The target is DUF1508 domain-containing protein, from Flavobacteriaceae.

Target sequence: MALFVISKQESGNYRFTFTLRKGNPVLTGISCREKPDCEAIIAAMKEHIGLFTVTRKHTPSGRYFFRLSRGGLVLATSRKFTTLLRLSKAIENVTEQIAEAEILDFSGNEDVFAGSSR
Starting binder sequence: QLDLSRGRMTVRLFRRLLRRFNINMSDEIAEALFYFFRWFFFGEIDEDEDGAGNINAAEFEELFKRFLRRQRQ

Predicted structure:
């Protein structure tokens, strides 16, 4: 099951991660000064992932990653992959699963773990 | 019952840890949260490694308890 997590950085800015069922987070969103901007990017990805531009990149060290952009702005960057096949599978899995992802917000004071004692 | 002193942290042990703290989540969400907290506490690890690598279960539990305390503040 796919999961967005919103967290607060040391700077006080907000960012999200997107995790598939296992492994390191597949996407890390851009740092946002305001939480609603972070939330809007998540909503846009969930509703309109097909409108995002996927740009594939190759590092000098021989790894691959991709960026998701819209309106000329890079909004998320993927983890690194060792092969183009793994990169392509990751893009497919993100596209397939992102609409149904749950969202957990650890950046506020709300009780994310309802029923936790004390 | 968890023996965390020498074991490696796994998804199964994480689900048991959640139950110890009376946190009720589906197995699917719990698995996703395990990987988020692994990344959140320890950073990116080898992409092919599946929860059994260098992650000490007792250390993970300590960090998770600390996280829960911050959530209540």
């Amino acid at each position: 099951m796919a999961l967005f997590v919103i967290s607060k950085q040391e700077s006080g800015n907000y960012r999200f991660t997107f995790t598939l069922r296992k492994g390191n987070p597949v996407l890390t969103g851009i740092s946002c000064r305001e939480k609603p901007d972070c939330e809007a990017i998540i909503a846009a990805m969930k509703e309109h992932i097909g409108l995002f531009t996927v740009t594939r990149k190759h590092t000098p060290s021989g790894r691959y990653f991709f960026r998701l952009s819209r309106g000329g702005l890079v909004l998320a960057t993927s983890r690194k992959f060792t092969t183009l096949l793994r990169l392509s599978k990751a893009i497919e899995n993100v596209t397939e699963q992102i609409a149904e992802a749950e969202i957990l917000d650890f950046s506020g004071n709300e009780d994310v773990f309802a029923g936790s004692s004390r | 019952q968890l023996d965390l002193s020498r074991g490696r942290m796994t998804v199964r042990l994480f689900r048991r840890l959640l139950r110890r703290f009376n946190i009720n989540m589906s197995d699917e969400i719990a698995e996703a949260l395990f990987y988020f907290f692994r990344w959140f506490f320890f950073g990116e690890i080898d992409e092919d490694e599946d929860g059994a690598g260098n992650i000490n279960a007792a250390e993970f539990e300590e960090l998770f308890k600390r996280f829960l305390r911050r959530q209540r503040q």

Everything reported here, structures and outcomes alike, is computed by models; none of it is measured in an experiment.

The first trial makes the mutation Asn24Arg, in the loop leading into the binder's second helix. What happens to predicted binding with Asn24Arg is that it stays put, so the working design is unchanged. Neither the asparagine nor the arginine holds a steady contact with the target, which probably explains why the exchange matters little. The modelled pose does shift: binder Phe36 moves from the target's Phe106 to its Thr17, binder Phe37 leaves the target's Phe113, and binder Trp39 and Phe67 gain contacts with the target's Asn24 and Ser7.

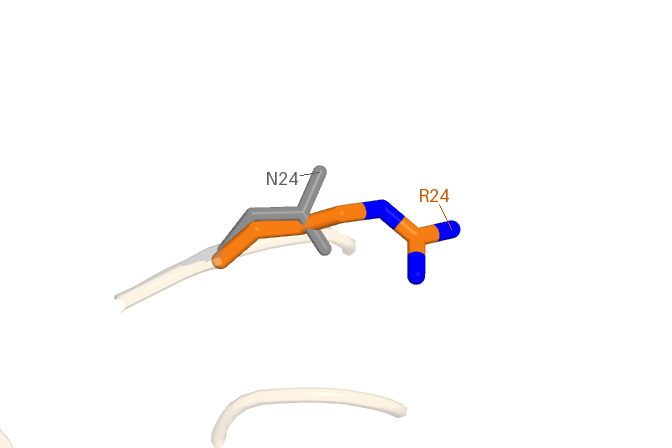
Asn24Arg in the binder, with the old side chain in gray and the new one in orange; no target residue is close enough to be drawn. The close-ups each come from a single predicted structure, whose polar contacts are dashed; some don't hold up in repeat predictions, and the text doesn't count them.

The second trial combines Arg38His, in helix 2, with Phe64Val, in helix 3. Once Arg38His and Phe64Val are introduced together, the binder becomes a weaker binder by prediction, and the working design stands. Beforehand, Arg38 lies at the edge of the target's Gly23 and Asn24, while Phe64 packs against the target's Phe113. Neither replacement is placed reliably by the model. Valine is smaller than phenylalanine and has no ring to set against Phe113, a possible reason for the loss, but the pair cannot be separated here.

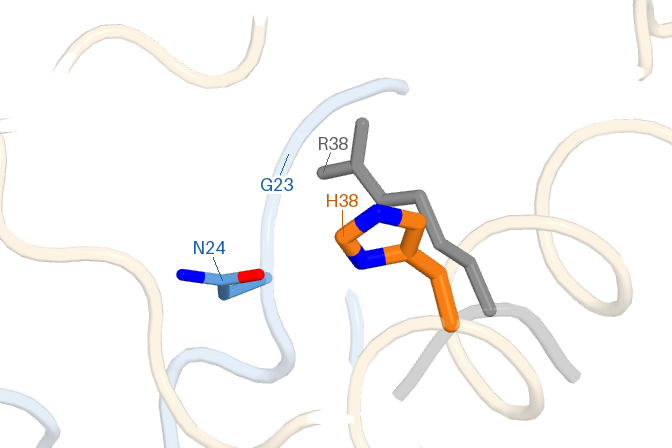
Arg38His in the binder, shown beside the target's Gly23 and Asn24.

The third trial makes Ala32Pro, in helix 2. Relative to the working design, Ala32Pro is predicted to bind better, and it is carried forward. The alanine touches only the target's Leu3; the proline keeps that contact and adds one with the target's Thr19. Proline's larger nonpolar side chain may simply cover more of this surface. The gain comes even though binder Glu44 and Glu47 lose their contacts with the target's Asn24 and Arg79, and even though proline is usually unwelcome inside a helix.

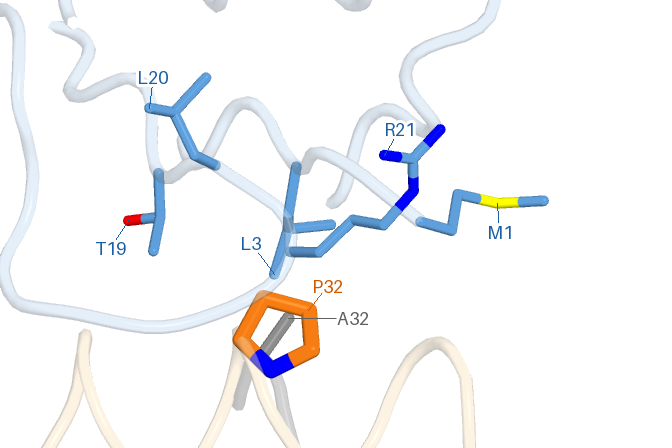
Ala32Pro in the binder, shown with the target's Met1, Leu3, Thr19, Leu20 and Arg21.

The fourth trial makes Phe67Tyr, in helix 3. The Phe67Tyr variant, modelled in complex with the target, is seemingly no different as a binder, and the working design stays as it is. Phe67 packs against the target's Phe106 and Phe113; Tyr67 keeps Phe106 and gives up Phe113. Elsewhere, binder Glu31 gains a contact with the target's Arg21. Tyrosine retains the aromatic ring, which may be enough to preserve the part of the contact that matters.

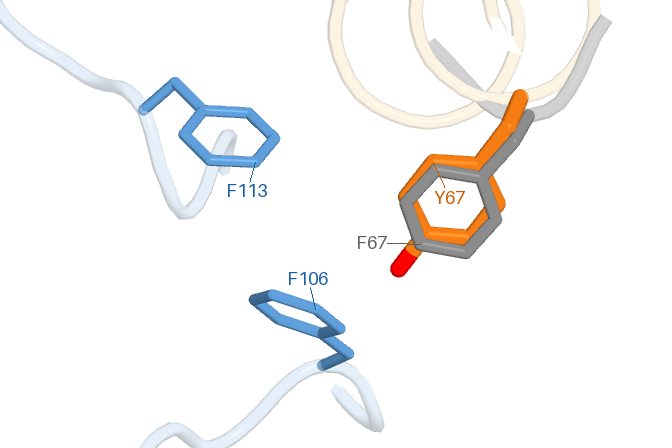
Phe67Tyr in the binder, shown with the target's Phe106 and Phe113.

The fifth trial makes Glu49Asp, in the loop between helices 2 and 3. For Glu49Asp, the predicted consequence for complex formation with the target is no difference, so the mutation is not adopted. Glu49 only grazes the target's Arg79, and the shorter aspartate has no steady contact at all. The negative charge is kept, but little seems to depend on this side chain in either form. The backbone hydrogen bond from binder Ile45 to the target's Asn24 also disappears, without a visible penalty.

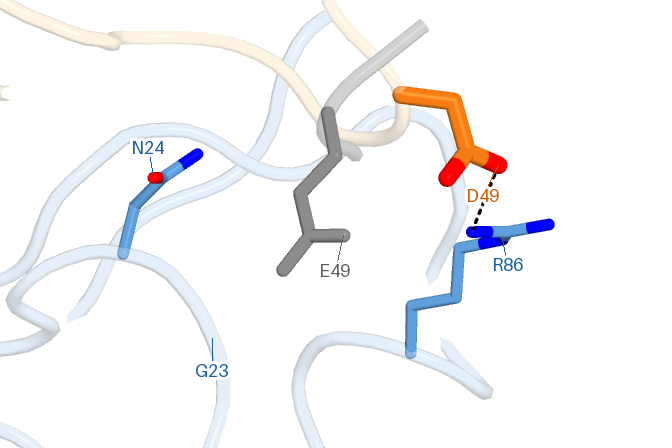
Glu49Asp in the binder, shown with the target's Gly23, Asn24 and Arg86.

The sixth trial pairs Asn24Tyr, in the loop before helix 2, with Phe37Gly, within that helix. According to the structural model, Asn24Tyr and Phe37Gly together decrease binding to the target, and the working design is kept. Tyr24 makes only marginal contact with the target's Ser116 and Ser117, much as Asn24 does with Ser116. At position 37, the phenylalanine packs against the target's Phe106 and Phe113, whereas glycine has no side chain with which to replace those contacts. That loss is the likelier explanation, though the two mutations are not tested apart.

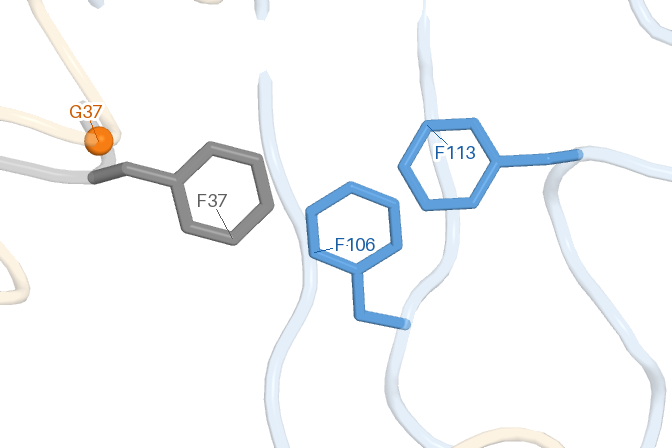
Phe37Gly in the binder, shown with the target's Phe106 and Phe113.

The seventh trial makes Phe64His, in helix 3. What happens to predicted binding with Phe64His is that it goes down, and by a large margin; the working design remains. Phe64 packs against the target's Phe113, while the histidine has no reliably modelled position. Histidine is also aromatic, but it is smaller and more polar than phenylalanine, so it may suit a greasy contact poorly. Here the mutation stands alone, so the predicted loss belongs to position 64.

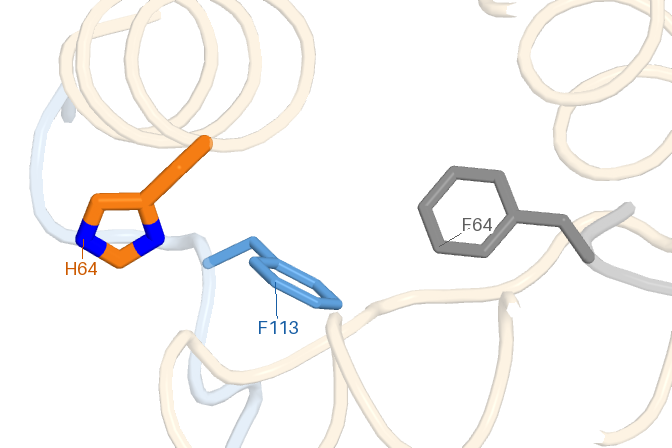
Phe64His in the binder, shown with the target's Phe113.

The eighth trial makes Tyr35Thr, in helix 2. Once Tyr35Thr is introduced, the binder becomes a weaker binder by prediction, and the working design stands. Tyr35 packs against the target's Lys22 and Gly23; the threonine reaches Asn24 instead. Several contacts rearrange: binder Met25 exchanges the target's Phe113 for Leu104, binder Ile23 and Glu28 gain the target's Val112 and Met1, and binder Pro32 and Phe36 lose Thr19 and Phe106. The small threonine probably cannot cover what the broad tyrosine ring covers.

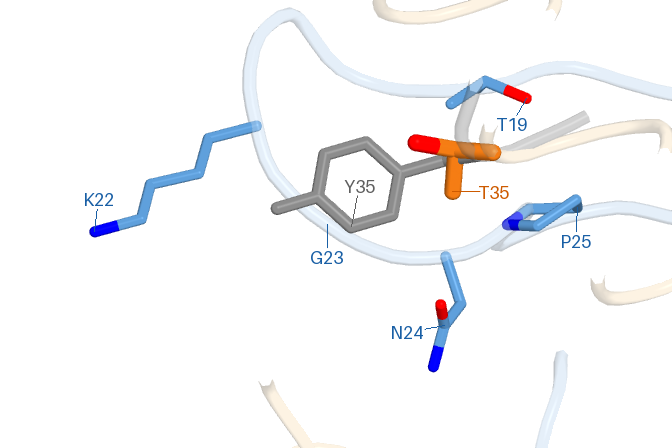
Tyr35Thr in the binder, shown with the target's Thr19, Lys22, Gly23, Asn24 and Pro25.

The ninth trial combines Glu47Phe, in the loop after helix 2, with Gln71Ala, near the end of helix 3. Relative to the working design, Glu47Phe with Gln71Ala is predicted to bind about the same, and neither mutation is kept. Glu47 barely meets the target's Arg79, while Phe47 packs against its Arg63 and Thr82. Gln71 packs against the target's Phe106 and its side chain hydrogen-bonds to the backbone of Glu110; the short alanine keeps only faint contacts with Gly108, Asn109 and Glu110. A gain at 47 may offset a loss at 71, but the pair cannot show this.

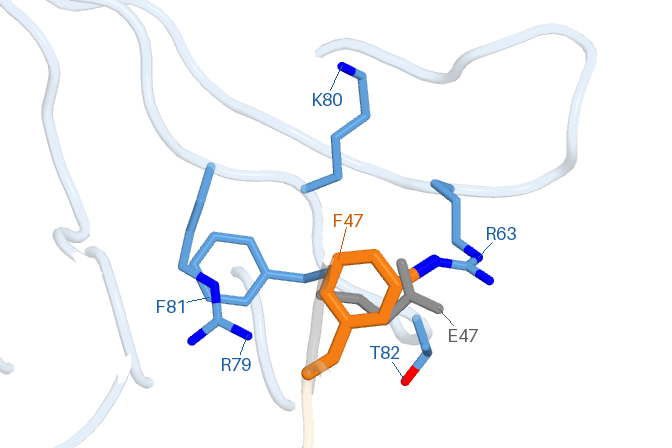
Glu47Phe in the binder, shown with the target's Arg63, Arg79, Lys80, Phe81 and Thr82.

The tenth trial makes Phe36Leu and Phe37Leu, neighbors in helix 2. The Phe36Leu and Phe37Leu variant, modelled in complex with the target, is seemingly a much weaker binder, and the working design is unchanged. Phe36 packs against the target's Val5 and Phe106, but Leu36 retains only Val5. Phe37 packs against the target's Phe106 and Phe113, but Leu37 has no steady contact. Leucine is nonpolar too, so greasiness alone does not seem sufficient; the lost aromatic rings are a plausible cause, with the two positions' shares unresolved.

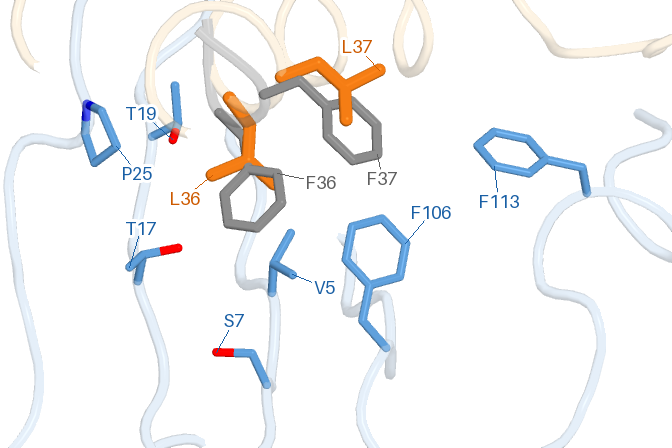
Phe36Leu and Phe37Leu in the binder, shown with the target's Val5, Ser7, Thr17, Thr19, Pro25, Phe106 and Phe113.

The eleventh trial makes Glu44Pro, in the loop after helix 2. For Glu44Pro, the predicted consequence for complex formation with the target is a gain, and the mutation joins Ala32Pro in the working design. The contacts do not explain it. Neither Glu44 nor Pro44 steadily touches the target, and the only listed change is a loss, that of the backbone hydrogen bond from binder Ile45 to the target's Asn24.

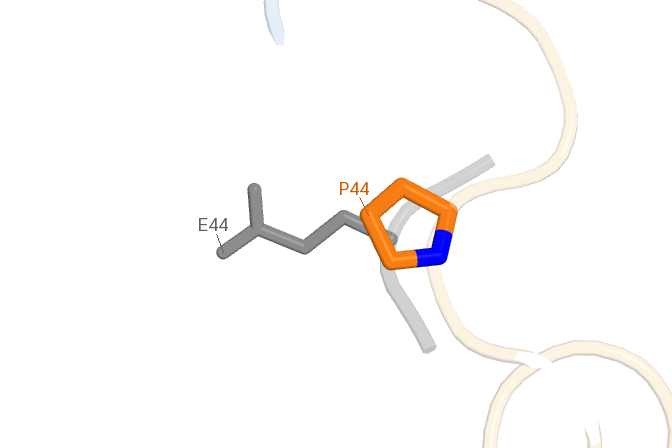
Glu44Pro in the binder; no target residue is close enough to be drawn.

The twelfth trial makes Ile29Arg, in helix 2. According to the structural model, Ile29Arg sharply decreases binding to the target, and the working design is kept. Ile29 packs against the target's Glu102. Arg29 keeps that contact and adds a salt bridge to the same residue, so the local picture alone would suggest an improvement. A likely cost is placing a charged side chain close to the target's nonpolar Met1, Leu3 and Leu104, which the new salt bridge does not appear to repay.

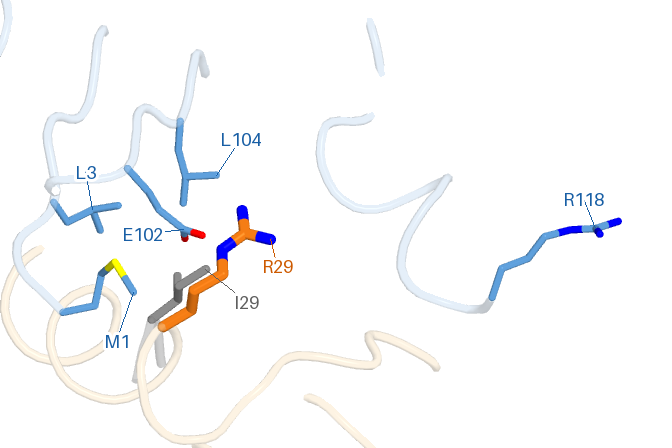
Ile29Arg in the binder, shown with the target's Met1, Leu3, Glu102, Leu104 and Arg118.

The thirteenth trial makes Phe36Val, in helix 2. What happens to predicted binding with Phe36Val is that it goes down, and the working design stands. Phe36 packs against the target's Val5 and Phe106; Val36 keeps Val5 but exchanges Phe106 for Thr19. Binder Phe40 gains the target's Thr17, while binder Pro32 loses Thr19 and binder Leu33 loses Phe113. Valine is nonpolar but small and without a ring, so it probably fills this site less well.

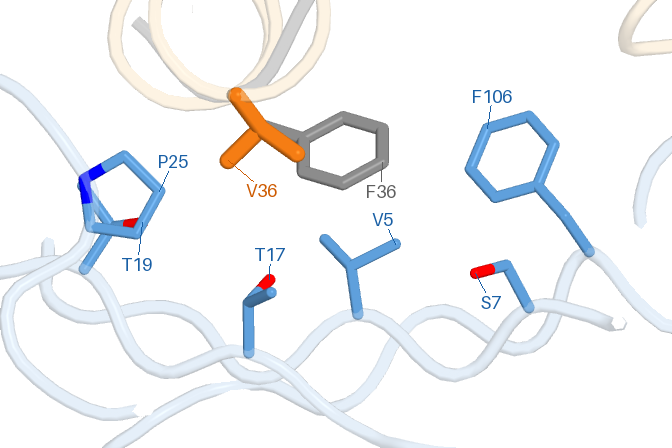
Phe36Val in the binder, shown with the target's Val5, Ser7, Thr17, Thr19, Pro25 and Phe106.

The fourteenth trial makes Arg38Ser, in helix 2. Once Arg38Ser is introduced, the binder becomes a far weaker binder by prediction, and the mutation is not adopted. Arg38 hydrogen-bonds to the target's Asn24, whereas the serine has no steady contact. Serine is polar but much shorter, so it probably cannot make the same reach. Binder Phe37 and Phe67 also lose the target's Phe113, which may add to the damage.

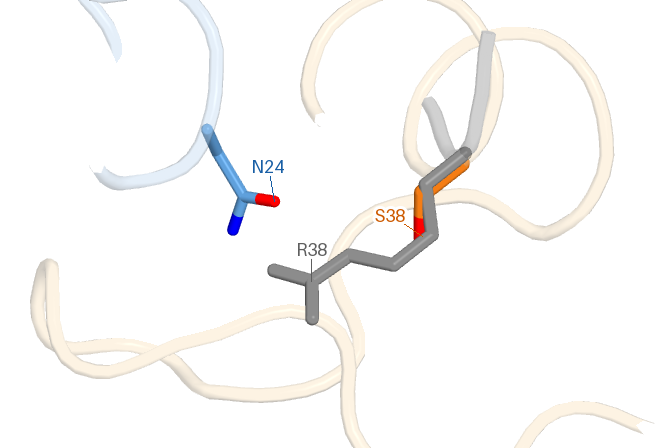
Arg38Ser in the binder, shown with the target's Asn24.

The fifteenth trial combines Asp46Asn and Asp48Met, both in the loop between helices 2 and 3. Relative to the working design, Asp46Asn with Asp48Met is predicted to bind worse, and neither is carried forward. Asp46 barely meets the target's Asn24 and Arg79; Asn46 gains a backbone hydrogen bond to Asn24. Asp48 has more to lose: salt bridges with the target's Arg79 and Arg86, and a side-chain hydrogen bond to the backbone of Thr82. Met48 packs against Arg63 instead. Methionine carries no charge to pair with the arginines, a likely reason for the loss, though the mutations come together.

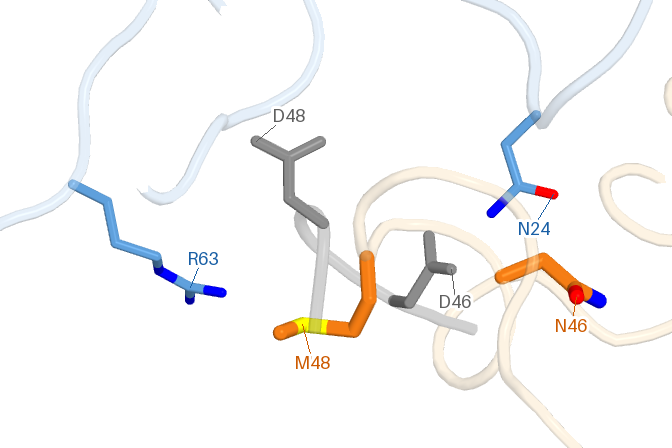
Asp48Met and Asp46Asn in the binder, shown with the target's Asn24 and Arg63.

The sixteenth trial combines Met25Val, in the loop before helix 2, with Ile45Phe, in the loop after it. The Met25Val and Ile45Phe variant, modelled in complex with the target, is seemingly a stronger binder, and both mutations enter the working design. Met25 packs against the target's Phe113, while Val25 packs against Leu104. Phe45 makes a backbone hydrogen bond to the target's Asn24, which Ile45 only brushes. Binder Ile29 gains Met1, Leu3 and Leu104, perhaps outweighing the contacts that binder Leu33, Phe36 and Phe37 lose with Phe106 and Phe113. The contribution of each mutation remains open.

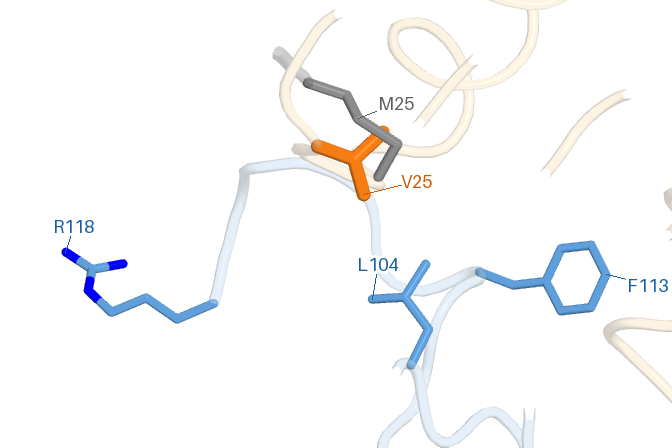
Met25Val in the binder, shown with the target's Leu104, Phe113 and Arg118.

The best design overall is therefore the one carrying Met25Val, Ala32Pro, Glu44Pro and Ile45Phe, and it is predicted to bind far better than the starting binder.

Final binder sequence: QLDLSRGRMTVRLFRRLLRRFNINVSDEIAEPLFYFFRWFFFGPFDEDEDGAGNINAAEFEELFKRFLRRQRQ

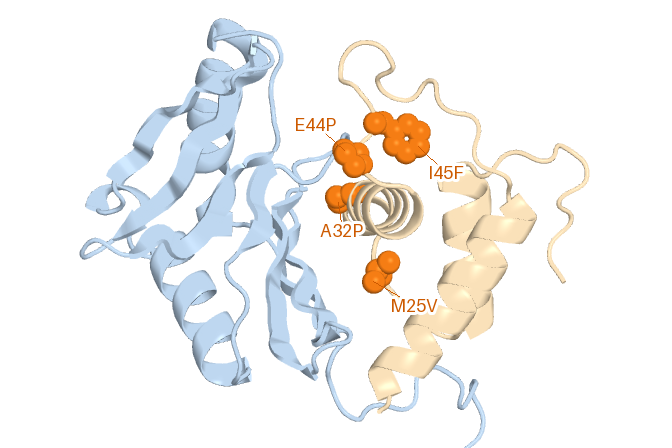
The whole final complex, with the target in pale blue, the binder in pale orange, and the side chains that differ from the start as orange spheres.

What this target wants, as far as the predictions show, is a mostly nonpolar face on helix 2, with aromatic support from helix 3. Position 29 favors a nonpolar side chain near the target's Met1, Leu3 and Leu104; arginine is strongly disfavored there, even with a salt bridge to Glu102. Position 32 favors proline over alanine, beside Leu3 and Thr19. Position 35 favors tyrosine over threonine, against Lys22 and Gly23.

Position 36 favors phenylalanine: valine alone is predicted to be worse, and leucine fails in company with Phe37Leu. Position 37 probably needs its ring too, but it is never tested alone. Position 64 favors phenylalanine over histidine, while position 67 tolerates tyrosine. Arginine at 38 is strongly favored over serine. Neither Phe64 nor Arg38 appears among the final model's main contacts, so the case for keeping them rests on the trials.

In the loop after helix 2, acidic residues suit the target's arginines: the final model pairs Glu47 with Arg86. Losing Asp48 is a likely but unisolated cause of one decline, whereas Glu47Phe is tolerated alongside Gln71Ala. Proline at 44 is favored for reasons the contacts leave unclear, and valine at 25 with phenylalanine at 45 is favored as a pair. The predictions favor keeping the large aromatics and Arg38, and avoiding charge at position 29 and small replacements at positions 35 and 36.